Engineer: The target is the Mut7-C RNAse domain-containing protein from Deltaproteobacteria bacterium, perhaps one domain of it: MARRFIVDSMLGKLAKWLRILGFDARCNRIFSIVQIAEWGREGFIVVTRNRRWGSQWPLVQLTPNDPMEQLRELVRFCGIGREEAAPLERCIQCNGELRQIPKEEARGAVPDFIYQTHALFHQCPGCGKIYWLGSHPGRIKERIRRELGWTF
The starting binder, a nanobody numbered sequentially along its chain, is: QVQLQESGGGLVQAGGSLRLSCAVSGSISGIYRVGWYRQAPGKQREFVASIRSDGKTYYRDSVKGRFTISRDNAKNTVYLQMNSLKPEDTAVYYCNADPYGGSLFDDGDDYWGQGTQVTVSS

Co-folded model of the target and the binder:
């Protein structure tokens, strides 16, 4: 079962990366220890860089400023393995579950180059955003490989 | 670089209307998707509406039938017409531009405006 996160609203880029990896990652402001405990009872891991709340589970207190280093620290602390990652399952923008769609439904809705070079498309039924896996090497893929040892 | 400037927020009574505008620097026709999100105090930012470059629109269920998103490519502007406003629509509304679409693991940027406050009094 995929892990679920409440991410401090100041860590928006980390939340995006968790969603890219397929995790339910919700951005919220953290106001109190009581709120953190309630989220824990709902099955969420609560993630922040703020030191005022302590570091007791379900709170994970991250140190780095860089989102990829934040992700590495979170993955190591929680013991998250590559097999738990499920790219193309979560909308980066709205955190909704994605659905695979027929390629024909992407015609005219993605850049022509992408349509011509990709076979598999997913779509957020809520906001309509269409997703595909990038086919070119990028700094982000290489950094994930370096930092986490994961290949996609 | 894409820069976004929102306008049109304000205070309105329940049942009233507002029209938000998002002026986009550069050509909006080259931007895959423009949308509106909102965030009320103590809540997570949530999707409201989006319009794709092919003109297709999407709406959060709670605003369907009340809000209309549209684009004017000649003015490089996206509009959110908000009718039948309710107190629960009170939030800061943010414009978002996604020029490249949803390629995972690419370094492509999306862009956000500064936000405009909408307050709906009962």
């Amino acid at each position: 079962m995929a892990r679920r996160f409440i991410v401090d609203s100041m860590l928006g880029k980390l939340a995006k990366w968790l969603r890219i990896l397929g995790f339910d990652a919700r951005c919220n402001r953290i106001f109190s220890i009581v709120q953190i405990a309630e989220w824990g009872r709902e099955g969420f891991i609560v993630v922040t860089r703020n030191r005022r709340w302590g570091s007791q589970w379900p709170l994970v207190q991250l140190t780095p400023n860089d989102p990829m280093e934040q992700l590495r620290e979170l993955v190591r602390f929680c013991g998250i393995g590559r097999e738990e990652a499920a790219p193309l399952e979560r909308c980066i923008q709205c955190n909704g579950e994605l659905r695979q769609i027929p390629k024909e439904e992407a015609r005219g809705a993605v850049p022509d180059f992408i349509y011509q070079t990709h076979a598999l498309f997913h779509q957020c039924p809520g906001c309509g955003k269409i997703y595909w896996l990038g086919s070119h090497p990028g700094r982000i893929k290489e950094r994930i490989r370096r930092e986490l040892g994961w290949t996609f | 670089q894409v820069q976004l400037q929102e306008s049109g927020g304000g205070l309105v009574q329940a049942g009233g209307s507002l029209r938000l505008s998002c002026a986009v620097s550069g050509s909006i026709s080259g931007i895959y998707r423009v949308g509106w999100y909102r965030q009320a105090p103590g809540k997570q930012r949530e999707f409201v509406a989006s319009i794709r470059s092919d003109g297709k629109t999407y709406y959060r269920d709670s605003v369907k039938g009340r809000f209309t998103i549209s684009r004017d490519n000649a003015k490089n502007t996206v509009y959110l017409q908000m009718n039948s406003l309710k107190p629960e629509d009170t939030a800061v509304y943010y414009c978002n531009a996604d020029p490249y679409g949803g390629s995972l693991f690419d370094d492509g940027d999306d862009y956000w405006g500064q936000g405009t406050q909408v307050t709906v009094s009962s």
What does the site look like?

Analyst: It mixes greasy and basic surface. Target residues Ile20, Pro87, Leu133, Ile140 and Phe152 form a hydrophobic patch around the binder's Phe105, in CDR3. Nearby, target Lys129 forms a salt bridge with binder Asp98. CDR1 and CDR2 cover the target's Ala109 and its Cys127-Gly128 stretch. Structures and outcomes here are all computed; no binding has been measured.

Engineer: Start in CDR2 with Tyr58→Asn. Tyr58 hydrogen-bonds to target Gln123 and lies against Cys127 and Gly128. What happens?

Analyst: Predicted binding is unchanged, so the starting design remains the running best. Asn58 gives up Gln123 and Gly128 but still touches Cys127 and hydrogen-bonds to its backbone. That replacement polar contact may offset the lost ring.

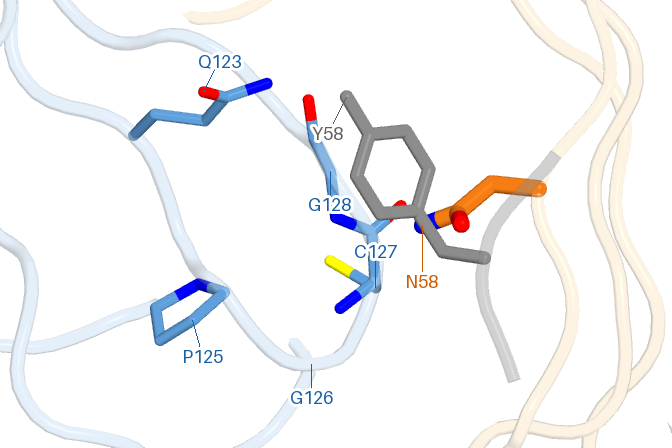
Tyr58→Asn near target Gln123, Cys127 and Gly128, with the old side chain gray, the new one orange and the target blue. Throughout, dashed lines are the polar contacts of just the one model drawn; the discussion ignores those that don't recur across predictions.

Engineer: Next is Asp98→Trp in CDR3, at the salt bridge to target Lys129.

Analyst: This edit is predicted to be harmful, and the running best stays. Asp98 pairs its negative charge with Lys129, whereas the model cannot settle on a position for Trp98. The likely reason is that a neutral ring cannot replace that charge.

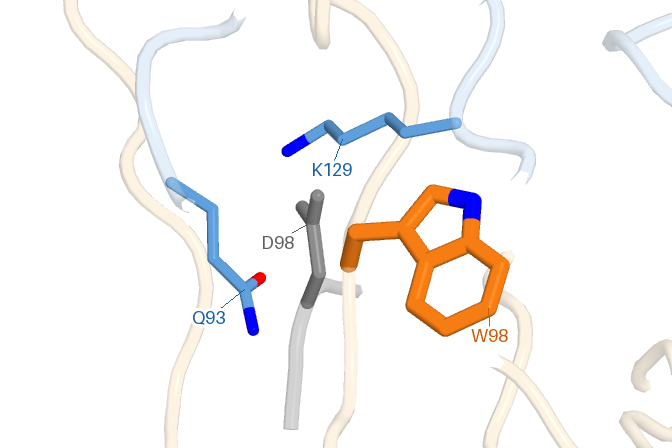
Asp98→Trp beside target Gln93 and Lys129.

Engineer: Now three CDR3 edits together: Gly101→Val, Phe105→Glu and Asp106→Asn. Phe105 is the residue in the greasy patch.

Analyst: The trio is computed to be neutral, and the running best is kept. Glu105 leaves most of the patch and hydrogen-bonds to the backbone of target Gly138. Val101 gains contact with Lys129 and Ile130, while Asn106 remains marginal. New hydrogen bonds from Arg52 and Ser53 to the target backbone may help compensate, but the edits cannot be judged separately.

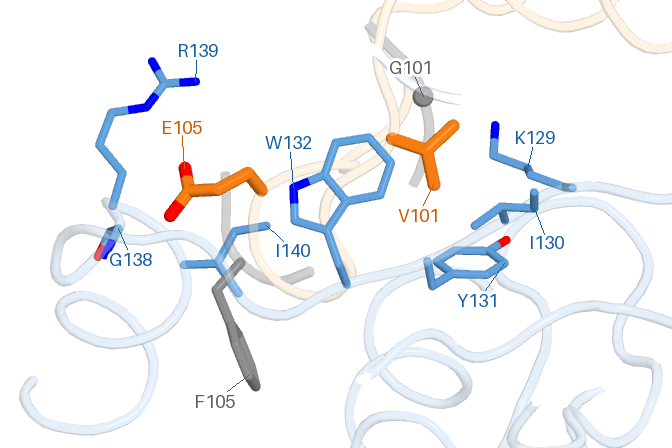
Gly101→Val and Phe105→Glu, with target Lys129, Ile130, Gly138 and Ile140 among the residues drawn.

Engineer: Back at position 98, what does Asp98→Phe do?

Analyst: It is predicted to diminish binding, so this design is dropped. Phe98 has no dependable modelled position, and the salt bridge to target Lys129 is gone. As with Trp, the missing negative charge is the plausible cause.

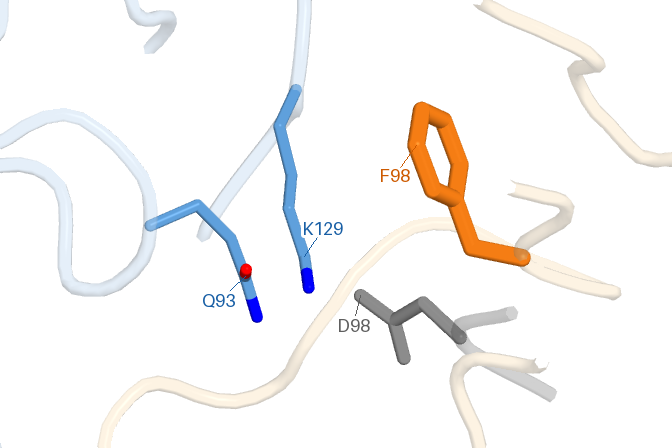
Asp98→Phe beside target Gln93 and Lys129.

Engineer: Leu104→Ile is a subtle CDR3 edit. Leu104 touches target Pro87, Leu88, Ile92, Tyr131 and Leu133, and its backbone bonds to Trp132 and Gly134.

Analyst: Predicted binding is improved, and Ile104 joins the running best. It keeps most of the greasy contacts, losing Pro87 and the backbone bond to Gly134. Elsewhere, binder Asp110 gains a salt bridge with target Lys129, which may contribute to the gain.

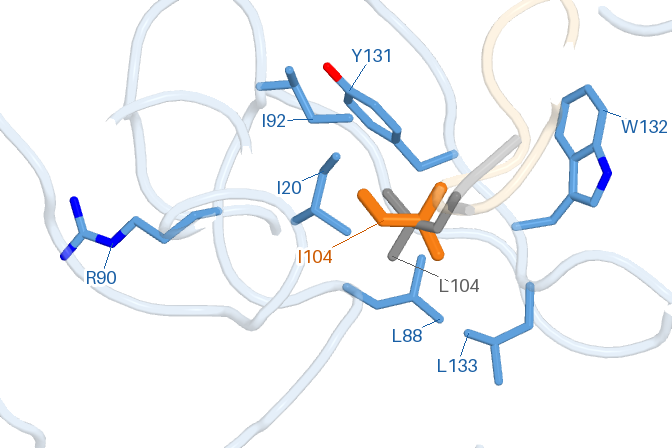
Leu104→Ile near target Leu88, Ile92, Tyr131 and Leu133.

Engineer: With Ile104 in place, three edits come together: Arg33→Leu in CDR1, Ser50→Trp in CDR2 and Ser103→Tyr in CDR3. Arg33 lies along Lys129, Ser50 hydrogen-bonds to the backbone of Cys127, and Ser103 rests on Trp132.

Analyst: The set is predicted to be severely harmful, and the running best is unchanged. None of the three new side chains has a trustworthy modelled position. Two small serines becoming large aromatics may crowd the interface, though no single edit can be blamed.

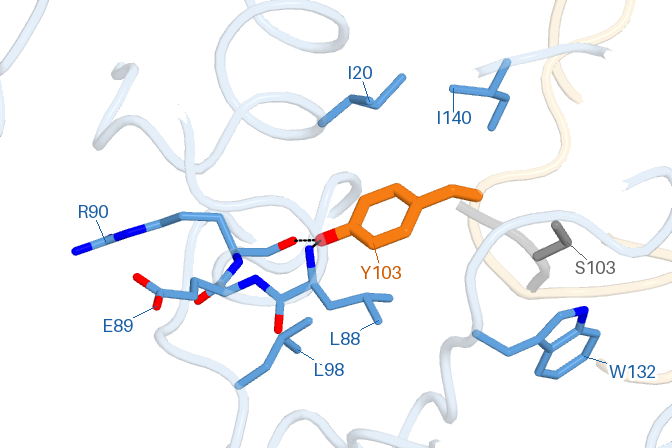
Ser103→Tyr, with target Leu88, Trp132 and Ile140 among the residues drawn.

Engineer: In CDR1, Tyr32→Phe removes only a hydroxyl. Tyr32 covers target Ala109, Val110 and Pro111.

Analyst: It is predicted to be harmless, with no gain to carry forward. Phe32 touches the same three residues, which suggests that the ring matters more here than the hydroxyl.

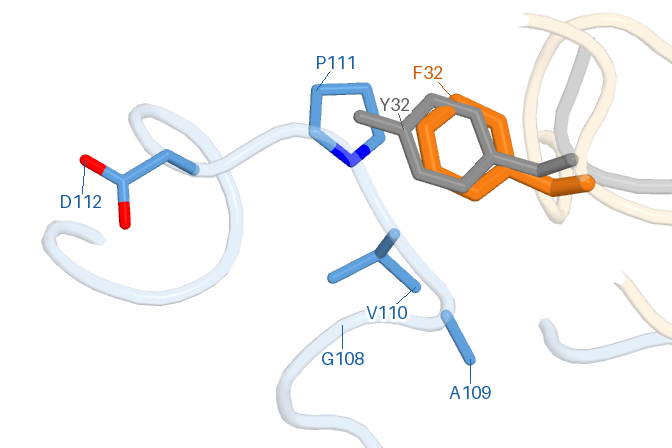
Tyr32→Phe over target Ala109, Val110 and Pro111.

Engineer: What about Tyr100→Gly in CDR3? Tyr100 lies against target Pro111.

Analyst: The edit is predicted to boost binding, and Gly100 enters the running best. Yet it nearly abandons Pro111, and backbone bonds from neighbouring Gly102 disappear. Arg52 and Ser53 do gain hydrogen bonds to the backbone of Glu105 and Gly108, but the contacts as a whole don't clearly explain the improvement.

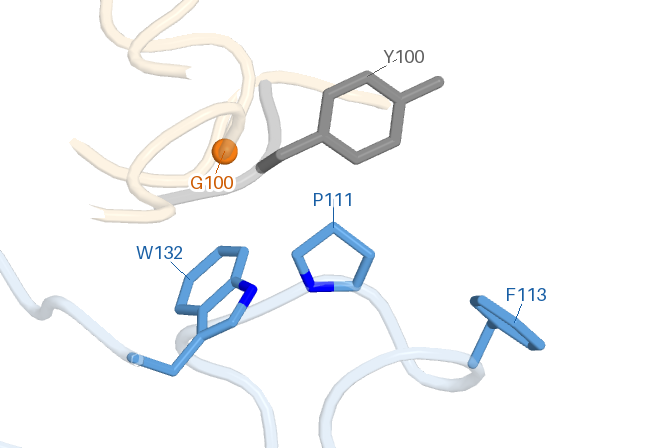
Tyr100→Gly near target Pro111, Phe113 and Trp132.

Engineer: Gly102 is also in CDR3, close to target Lys129, Ile130, Tyr131 and Trp132. Does Gly102→Val change anything?

Analyst: Predicted binding is unchanged, and Gly102 stays in the running best. Val102 makes only slight contact with much the same residues, so its added bulk apparently finds little to grip.

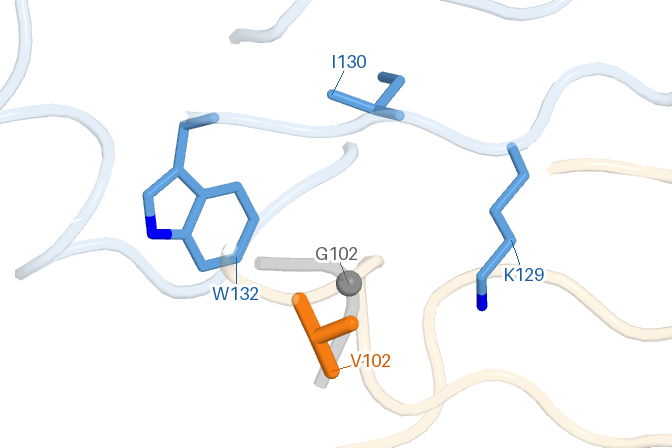
Gly102→Val near target Lys129, Ile130 and Trp132.

Engineer: In CDR2, Ser53→Asn alters a residue that hydrogen-bonds to the backbone of target Gly108.

Analyst: This edit is computed to be neither favorable nor unfavorable, and it is not adopted. Asn53 loses that hydrogen bond and only grazes Gly108, so the bond seems to contribute little.

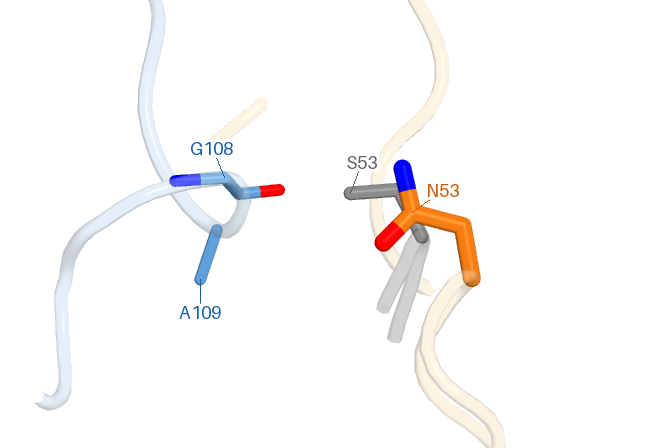
Ser53→Asn near target Gly108 and Ala109.

Engineer: Thr57→Leu is another CDR2 edit, at a residue with no steady target contact.

Analyst: It is predicted to be harmless, leaving the running best as it is. Leu57 has no steady contact either, which probably explains why its greasier side chain makes no difference.

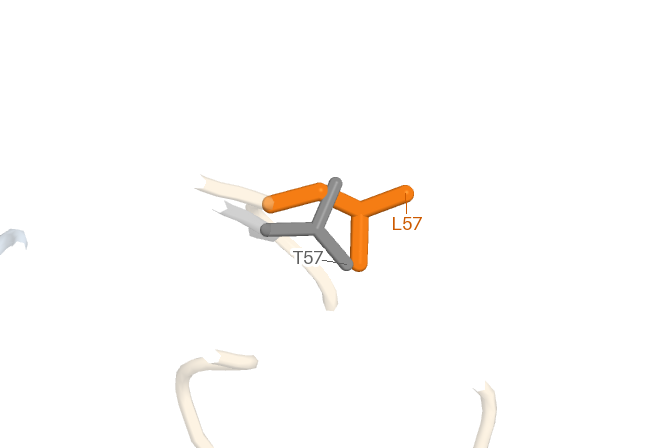
Thr57→Leu, with no target residue close enough to be drawn.

Engineer: Return to CDR1 with Tyr32→Ile. Tyr32 now touches target Gly108 as well as Ala109, Val110 and Pro111.

Analyst: Predicted binding is reduced, so Tyr32 stays. Ile32 keeps only Ala109, and Arg52 loses its hydrogen bond to the backbone of Glu105. Unlike Phe, Ile lacks an aromatic ring to spread over this surface, a likely reason for the loss.

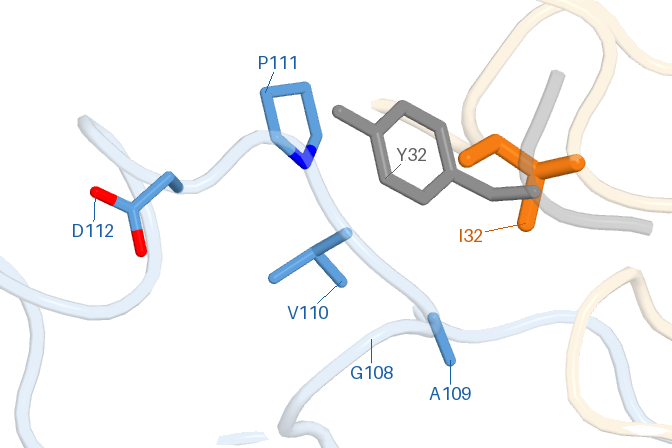
Tyr32→Ile near target Gly108, Ala109, Val110 and Pro111.

Engineer: Asp110→Lys reverses a charge in CDR3. In the running best, Asp110 makes only marginal contact with target Gln93 and Lys129.

Analyst: Even so, the edit is predicted to have no real effect, and the running best stands. Lys110 makes no steady contact, but neighbouring Asp109 forms a salt bridge with target Lys16 and a hydrogen bond to Gln93. That nearby acid may compensate.

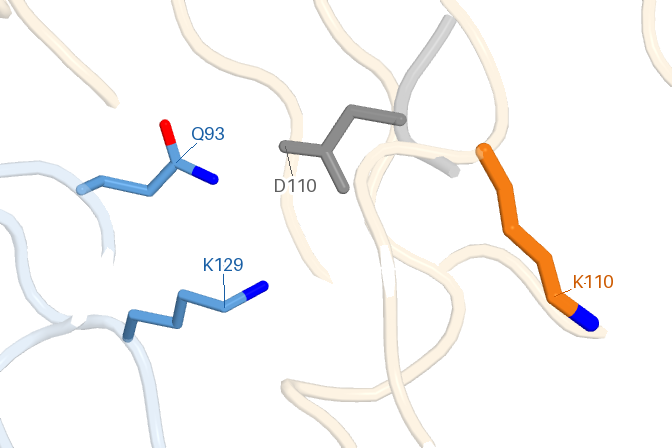
Asp110→Lys near target Gln93 and Lys129.

Engineer: Three edits again: Tyr32→Leu and Arg33→Tyr in CDR1, with Pro99→Val in CDR3.

Analyst: Together they leave predicted binding unchanged, and none is carried forward. Leu32 holds Val110 and Pro111 but loses Gly108 and Ala109. Tyr33 still covers Lys129 without the like charge of Arg33, which may offset some loss. Position 99 has no steady contact before or after.

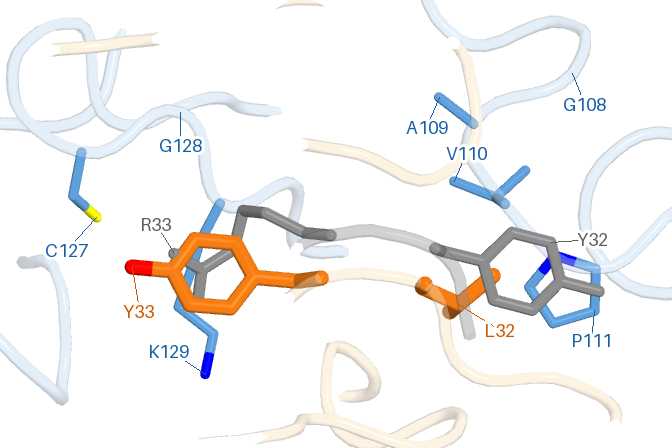
Tyr32→Leu and Arg33→Tyr, with target Ala109, Val110, Pro111 and Lys129 among the residues drawn.

Engineer: Another trio: Ser53→Arg in CDR2, with Ser103→Gly and Phe105→Trp in CDR3. Ser103 rests on target Trp132, and Phe105 fills the greasy patch.

Analyst: This set is computed to be favorable, and all three edits join the running best. Trp105 keeps nearly all of the patch and adds backbone bonds to Leu133, Arg139 and Ile140. Arg53 and Gly103 make only slight contact. Asp109 also gains a salt bridge with Lys16, a possible contributor, but the benefit cannot be assigned to one edit.

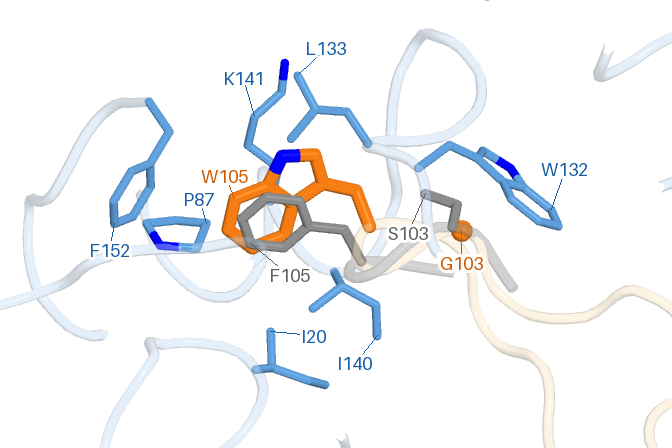
Ser103→Gly and Phe105→Trp, with target Ile20, Trp132, Leu133 and Ile140 among the residues drawn.

Engineer: Does Trp105→Phe, made alone, separate that out?

Analyst: Partly. Predicted binding is unchanged, so Trp105 stays but does not look essential to the gain. Phe105 fills the same patch and touches Ile144 too, though its backbone keeps only the bond to Leu133. Both are large aromatics, which may be why they are interchangeable.

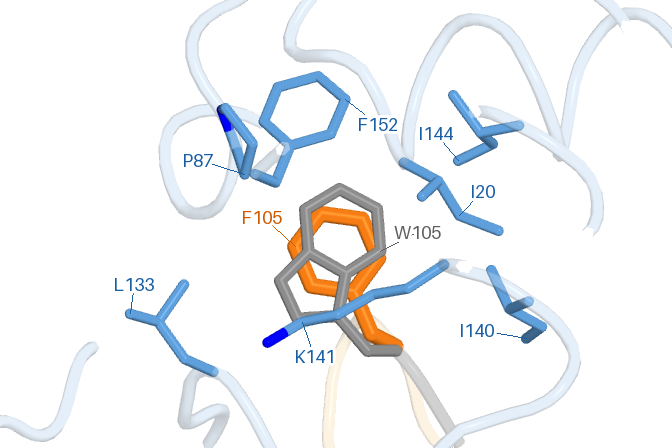
Trp105→Phe near target Ile20, Pro87, Leu133, Ile140 and Phe152.

Engineer: Next, Arg53→Leu in CDR2 comes with Asp109→Tyr and Asp110→Lys in CDR3. The two acids now form salt bridges with target Lys16 and Lys129, respectively.

Analyst: The combination is predicted to diminish binding, and the running best is retained. Both salt bridges vanish: Tyr109 only brushes Lys129, and Lys110 has no steady contact. Losing both negative charges near these lysines is a plausible cause, although Leu53 changes too.

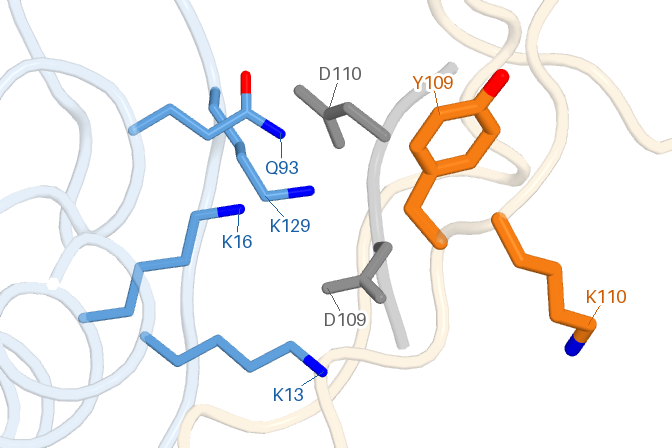
Asp109→Tyr and Asp110→Lys near target Lys16, Gln93 and Lys129.

Engineer: One more set: Tyr32→Leu in CDR1, with Gly100→Phe and Trp105→Met in CDR3.

Analyst: The set is computed to be unfavorable and is not adopted. Phe100 regains Pro111, and Leu32 holds Val110 and Pro111 but not Ala109. Met105 loses Leu133 and its backbone bonds, while Asp110 loses its salt bridge with Lys129. Weaker filling of the patch by a non-aromatic side chain may contribute, but the edits are not separated.

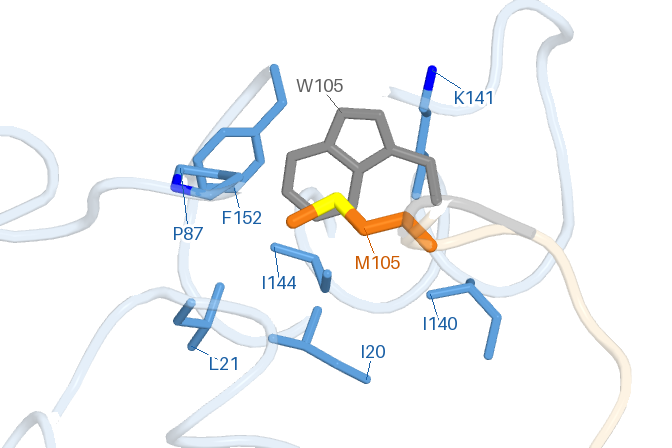
Trp105→Met, with target Ile20, Pro87, Ile140 and Phe152 among the residues drawn.

Engineer: Which design finishes as the overall best?

Analyst: It is the one carrying Ser53→Arg, Tyr100→Gly, Ser103→Gly, Leu104→Ile and Phe105→Trp, with a large predicted improvement over the start: QVQLQESGGGLVQAGGSLRLSCAVSGSISGIYRVGWYRQAPGKQREFVASIRRDGKTYYRDSVKGRFTISRDNAKNTVYLQMNSLKPEDTAVYYCNADPGGGGIWDDGDDYWGQGTQVTVSS

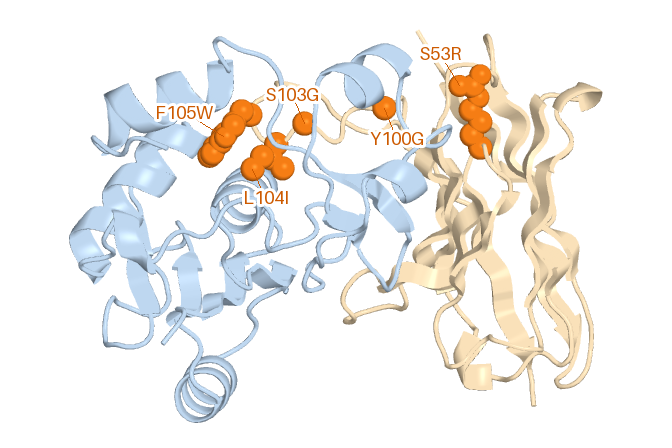
The whole final complex, with the target pale blue, the binder pale orange and the side chains that differ from the start as orange spheres.

Engineer: So what does this target want from a binder?

Analyst: The predictions most clearly favor an acid at position 98, facing target Lys129; Trp and Phe both fail there. They also favor keeping acidic character at 109 and 110, near Lys16 and Lys129. Losing Asp110 alone is tolerated, but the set that removes both acids is harmful.

At 105, Phe and Trp serve equally well in the greasy patch. Glu is tolerated in one combination, so an aromatic is a sound choice rather than a proven requirement. Ile is favored over Leu at 104. At 32, Tyr or Phe suits the Ala109-Pro111 surface and Ile does not, while Leu gives mixed results in combinations.

Gly is favored over Tyr at 100, for reasons the contacts leave open. Positions 57, 58 and 102 tolerate the single edits tried. Avoid combining large new side chains at 50 and 103 with loss of Arg33: that set is predicted to be severely harmful, though the culprit is unresolved.